Biochemist: The target is a putative bacterial pterin-4-alpha-carbinolamine dehydratase: MKRLSEYPCAATPKGAPKLTDEQQRELVQQIVDWQIELNSGTAQLSRVYQVDNFVQAMAFANQITLIAEDGNHHPALLVEWGRIRVSWWSHSIGGLHLNDFVMAAKTDEIYNAL

The starting binder is an antibody Fv, numbered sequentially along each chain: VH: QVQLVQSGAEVKKPGSSVKVSCKASGGISTRRLLSWVRQAPGQGLEWMGWIILRTGRTNYAQKFQGRVIITADESSNTAYMELNSLKSEDTAVYYCAKLPQLLGPVSSGGSKENQDIWGQGTMVTVSS VL: DIVLTQTPLSLPVSLGDQASISCRSSQSLNTGGLDAQLHWYLQKPGQSPKLLIYKASDRYSGVPDRFSGSGSGTDFTLKISRVEAEDLGVYFCSQFILLGPGTFGAGTKLELK

Modelled complex:
């Protein structure tokens, strides 16, 4: 299986099956700093990134915008001074799909390029 | 002061390889994306590829795919560009550069994060 | 890959003239509604390129206000309101969208008639 970050950005079609717990555990091994969290029963990928200040957090968020628009697949972002929380999930299926893991890996690549 | 310092000029025979170093100093982050750009005498600028210093991930221009190898030593903040199977057409000045990357209406510190930083250039001459 | 096409390739001027250089991109540089990722460089003989304009219209530190950039999407223009001797050289447009391949235009040589 190639690196998750090398897959294209994509939105999840309605009716696509959710990943099983086993599938999620396998995929998360490529994004070890991310956690799978339940938010009102919906599984989401979440990571908090440390940055230098609020302007850096906003710069990171702006870079995430590019991959989100490319795939028409958008995260939740919580921007604070010195930190940003990023959450990916597929609203169309109410849970996690391969595309969410792909976007998490691409988010890591953006962080490492800043 | 942030600087990119490159290795010295080289003279090479056709068919050989060259490896140019680029050392970042003065506070360039290891999360930095560095590009290699070349310019043959009297010609325009050619983007060759980039590397992420922290992860070693690269992206190469199609023209150089298969001949260029860009690597990094994160611990020394040094990137390397190796060009194989040299031809006379590869005679050029080779630059490493940190290029503008910030987006949107909010500029992080403006001048610091949007800095355009070029190495001094390395002349590589390929002649028989 | 993104292709940047500059016109003209050579632009002869007299000092004091207004100069205008065009750059056309093969695809939009305004992804996500963000500022266009088009940059302008000047290279004088024997020197490395120097950034003039970033994000289509923002002047880099120390760049005189006689330089202005405009445009969005695929069409961009660099203007010099009154050409001075130190403005002579080759102008390049460029783009370096993060994690993608970078591109330079072929260059426009600004030279005396």

Where does it sit?

Structural biologist: On a mostly helical surface. VH CDR-H1 and CDR-H2 cover the target's C-terminal stretch, where VH Arg57 forms a salt bridge with Glu109. CDR-H3 reaches target Gln56 and Gln63, while VL loops lie against Leu66, Gln63, Glu109 and Ile110. All structures and binding effects here are computed, not measured.

Biochemist: The first candidate is VL G33L, at a CDR-L1 glycine with no stable target contact. What happens?

Structural biologist: It is predicted to impair binding, so the start remains the running best. No reliable pose emerges, leaving no contacts to explain why.

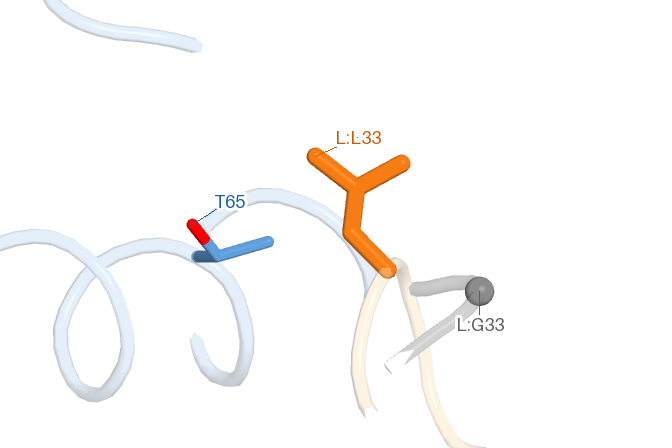
VL G33L is overlaid on the earlier pose near target Thr65, with the old residue gray, the new one orange and the target blue. Only one of the repeated predictions is pictured each time, with dashes for its possible hydrogen bonds; the text goes by what most predictions agree on, which may be fewer bonds.

Biochemist: What about VH L103V? That CDR-H3 leucine rests against target Gln63.

Structural biologist: The change is predicted to improve binding and becomes the running best. Valine contacts target Asn62, Gln63 and Leu66, and its backbone hydrogen-bonds to Gln63, although VH Arg31 loses a backbone bond to Leu114. The shorter side chain probably lets the loop settle closer to the helix.

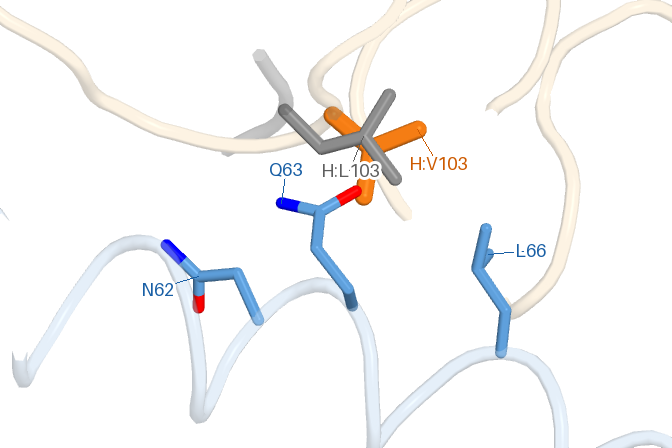
VH L103V is shown with target Asn62, Gln63 and Leu66.

Biochemist: In CDR-H1, VH Leu33 touches target Ala113. How does L33F fare?

Structural biologist: It is predicted to diminish binding and is dropped. Phenylalanine still meets Ala113 and VL picks up some contacts, but VH Val103 loses its packing against target Asn62 and Gln63, and VL Leu98 leaves Ala113. The ring may be bulky enough to disturb neighboring loops.

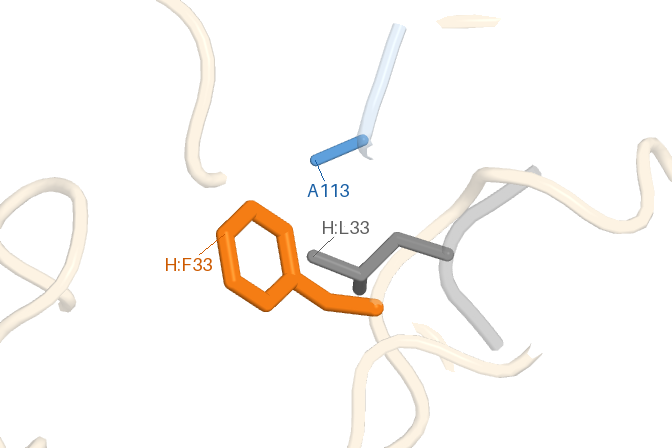
VH L33F is shown beside target Ala113.

Biochemist: Now take VH L33R, I52V and L102Q together. Leu33 touches target Ala113, Ile52 in CDR-H2 covers Asn112 and Ala113, and Leu102 in CDR-H3 meets Gln63 and Leu114.

Structural biologist: The combination is predicted to impair binding, so the running best stands. The pose shifts, with Arg33 making no lasting contact and Val52 keeping only Ala113. Gln102 touches target Leu66 and bonds to Gln63 through its backbone, while VH Arg31 stops packing against Tyr111 and Asn112. Reduced nonpolar cover of the target's C-terminus may matter, but no single change can be blamed.

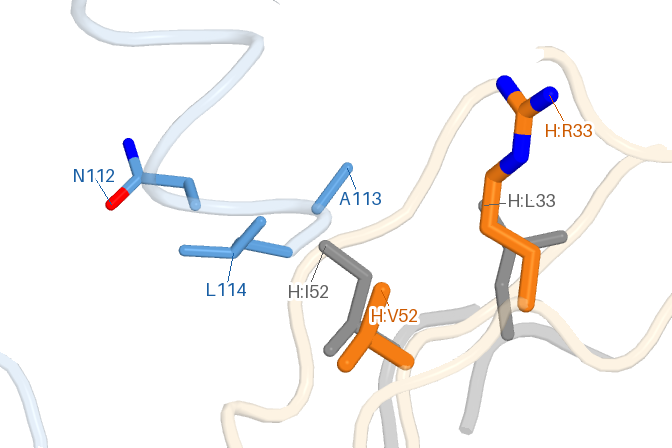
VH I52V and L33R appear near target Asn112, Ala113 and Leu114, with the old binder overlaid on the new pose.

Biochemist: VL Leu99 in CDR-L3 lies against target Glu109, Ile110 and Ala113. What does L99F do?

Structural biologist: It is predicted to diminish binding sharply and is discarded. The complex has no dependable pose, so I can only suggest that a rigid ring does not fit where leucine does.

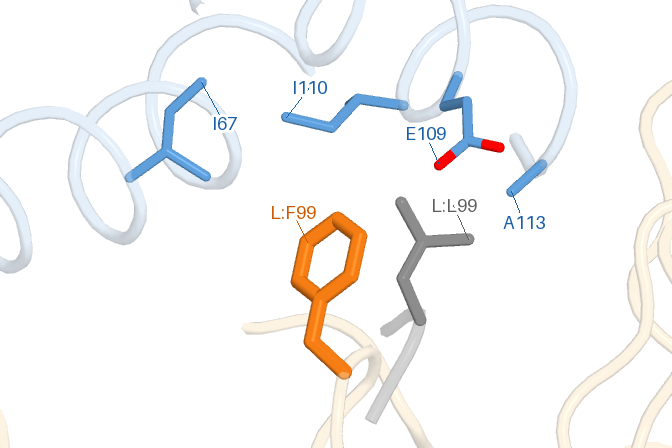
VL L99F is overlaid on the earlier pose among target Ile67, Glu109, Ile110 and Ala113.

Biochemist: And VH Q101T? In the running best, that CDR-H3 glutamine only grazes target Gln63.

Structural biologist: This one is predicted to boost binding and is carried forward. Threonine also just grazes Gln63, so the contacts do not explain the gain. A short, branched side chain might steady the loop.

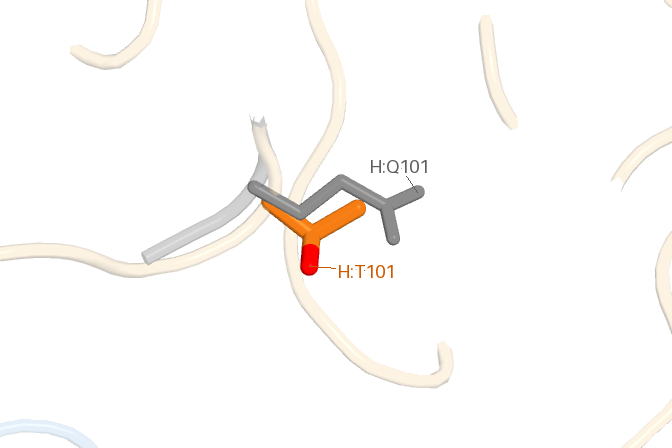
VH Q101T is shown with no target residue close enough to draw.

Biochemist: Further along that loop, VH Pro105 brushes target Asn62. What comes of P105S?

Structural biologist: Predicted binding is essentially unchanged, and proline stays. Serine brushes Asn62 too. VH Val106 gains contact with target Val55 while VL Leu34 loses Leu66, which may roughly cancel out.

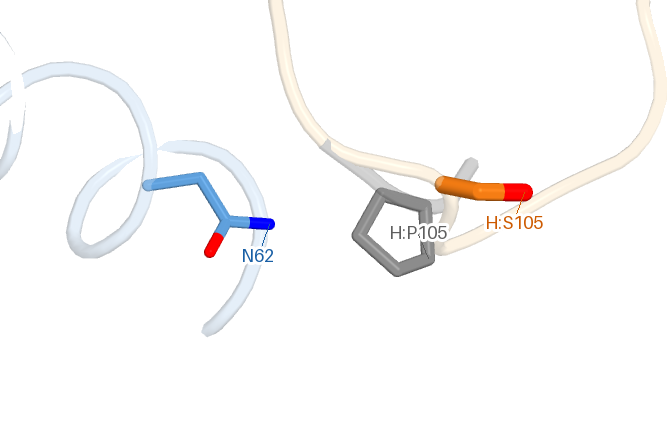
VH P105S is shown next to target Asn62.

Biochemist: Its neighbor VH Gly104 also skims target Asn62. How about G104A?

Structural biologist: Adding the methyl group is predicted to impair binding, so glycine is retained. Alanine lightly touches target Ala59 and Asn62. Despite new contacts nearby, including a backbone bond to Asn62, VH Val103 loses its packing on Asn62 and Gln63 and its bond to Gln63. Glycine's flexibility or small size probably helps seat that valine.

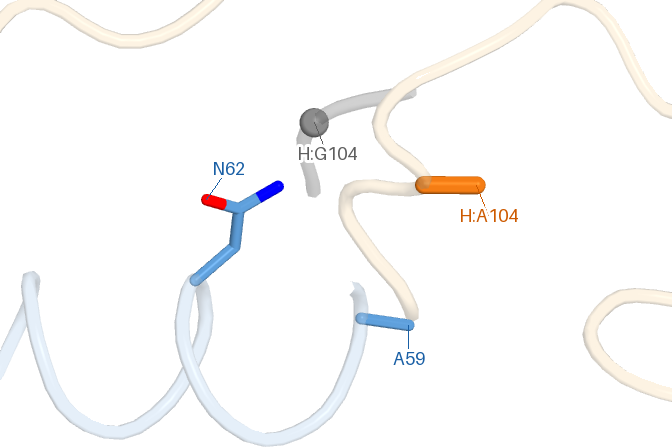
VH G104A appears near target Ala59 and Asn62, with the old binder overlaid on the new pose.

Biochemist: Consider VH R32F and E113Y with VL L34V. Arg32 in CDR-H1 skims target Asn112, Ala113 and Leu114, and Glu113 in CDR-H3 skims Asn53, Val55 and Gln56. Leu34 in CDR-L1 rests on Thr65 and Leu66.

Structural biologist: Together they are predicted to improve binding, giving a new running best. Phe32 forms a backbone-to-backbone hydrogen bond with target Asn112, Tyr113 lies against Val55 and Gln56, and Val34 only grazes Leu66. VH Thr101 gains a backbone bond to Gln63, Val103 moves its own to Asn62, and Leu102 stops packing on Gln63. An aromatic ring plausibly suits Val55 better than a carboxylate does, but the credit cannot be divided.

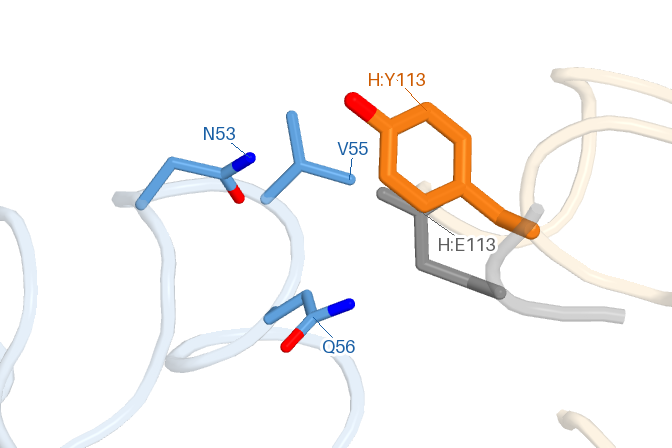
VH E113Y is shown with target Asn53, Val55 and Gln56.

Biochemist: What about VH R31T, L33G and V103A? Arg31 in CDR-H1 hydrogen-bonds to the backbone of target Tyr111 and lies along Tyr111 and Asn112. Leu33 touches Ala113, and Val103 contacts Asn62, Gln63 and Leu66.

Structural biologist: That set is predicted to impair binding severely and is left behind. No trustworthy pose is found. Shrinking all these side chains probably removes support from both the helix and the C-terminus, though their separate effects are unknown.

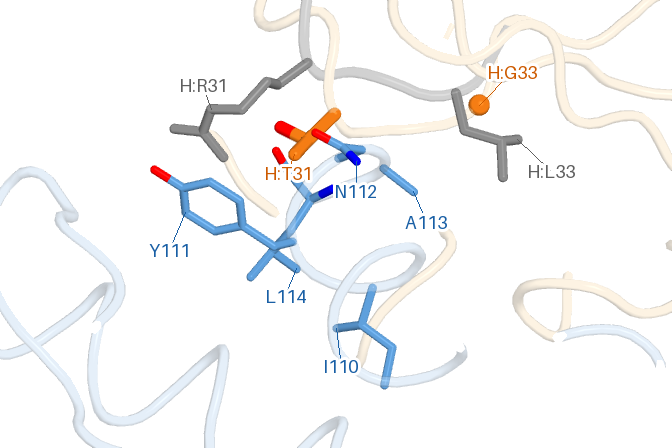
VH R31T and L33G are overlaid on the earlier pose beside target Ile110 through Leu114.

Biochemist: Suppose VH R31L comes alone, replacing the arginine that meets target Tyr111 and Asn112.

Structural biologist: By itself it is predicted to diminish binding greatly, so arginine stays. The binder adopts a different pose, with Leu31 making no sustained target contact. Leucine lacks arginine's reach and cannot donate a side-chain hydrogen bond, so an anchor is probably lost.

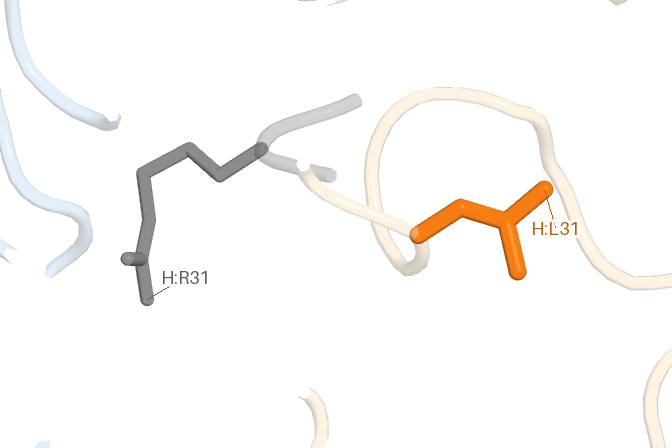
VH R31L is shown with the old binder overlaid on the new pose and no target residue close enough to draw.

Biochemist: How does VL G33L fare on the current running best, where the glycine still has no stable target contact?

Structural biologist: This time it is predicted to leave binding about the same, and it is not adopted. Leucine makes no stable contact either, though VH Leu102 regains target Gln63. The earlier penalty seems to depend on the surrounding sequence, perhaps the since-shortened VL residue 34.

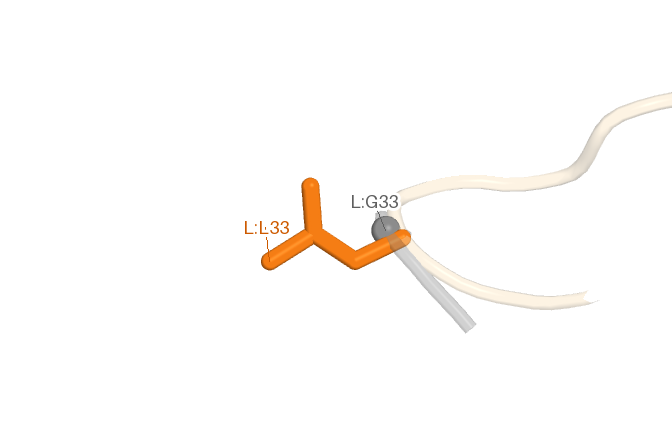
VL G33L is shown with no target residue within drawing distance.

Biochemist: Take VH R31Q, L33I and V106M. Arg31 meets target Tyr111 and Asn112, Leu33 touches Ala113, and Val106 in CDR-H3 rests on Met58 and Ala59.

Structural biologist: They are predicted to diminish binding substantially, and the running best holds. Gln31 keeps the hydrogen bond to Tyr111 but packs only against Asn112. Ile33 barely reaches Ala113, and Met106 only brushes Ala59. The backbone bonds from VH Phe32, Thr101 and Val103 all disappear. Keeping the Tyr111 bond apparently cannot offset the looser fit, whichever change causes it.

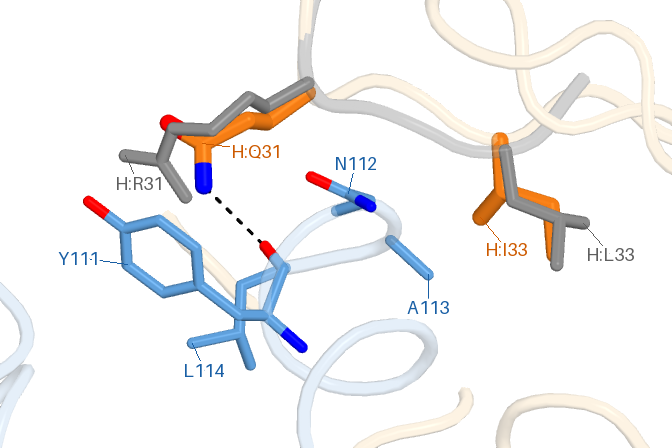
VH R31Q and L33I are shown with target Tyr111, Asn112, Ala113 and Leu114.

Biochemist: And VH L53P, at a CDR-H2 leucine without lasting target contact?

Structural biologist: It is predicted to have little effect on binding, so leucine remains. Proline also stays clear of the target. VH Leu33 gains a backbone bond to target Ala113 and VH Lys112 a salt bridge with Asp52, while VL Thr31 loses Leu66. New polar contacts evidently need not bring a net gain.

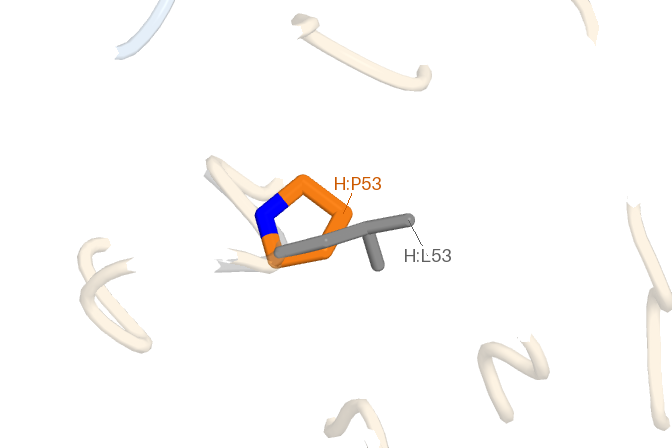
VH L53P is shown with no target residue near enough to draw.

Biochemist: Which design is best overall?

Structural biologist: The one carrying VH R32F, Q101T, L103V and E113Y with VL L34V. It is predicted to bind far better than the start, with moderate confidence in the interface. Its sequence is: VH: QVQLVQSGAEVKKPGSSVKVSCKASGGISTRFLLSWVRQAPGQGLEWMGWIILRTGRTNYAQKFQGRVIITADESSNTAYMELNSLKSEDTAVYYCAKLPTLVGPVSSGGSKYNQDIWGQGTMVTVSS VL: DIVLTQTPLSLPVSLGDQASISCRSSQSLNTGGVDAQLHWYLQKPGQSPKLLIYKASDRYSGVPDRFSGSGSGTDFTLKISRVEAEDLGVYFCSQFILLGPGTFGAGTKLELK

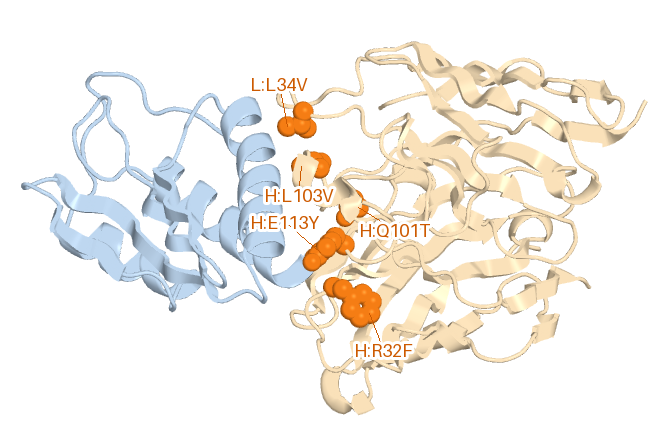
The whole final complex shows the target in pale blue, the binder in pale orange and side chains differing from the start as orange spheres.

Biochemist: What does this target want from a binder?

Structural biologist: At the target's C-terminus, the predictions favor a long hydrogen-bond donor, VH Arg31, against Tyr111 and Asn112. They favor medium aliphatic side chains around Ala113, namely VH Leu33 and Ile52 and VL Leu98 and Leu99. VH Arg57 keeps its salt bridge with target Glu109, though it is never varied.

Along target Asn62, Gln63 and Leu66, they favor a compact CDR-H3, with VH Thr101, Val103 and Gly104 letting the backbone hydrogen-bond to the helix. VH Val106 covers target Met58 and Ala59. Aromatics at VH 32 and 113 are favored too, but only as part of a combined change.

The predictions argue against replacing VH Arg31, putting phenylalanine at VH 33 or VL 99, adding a side chain at VH 104, and shrinking several contact residues at once.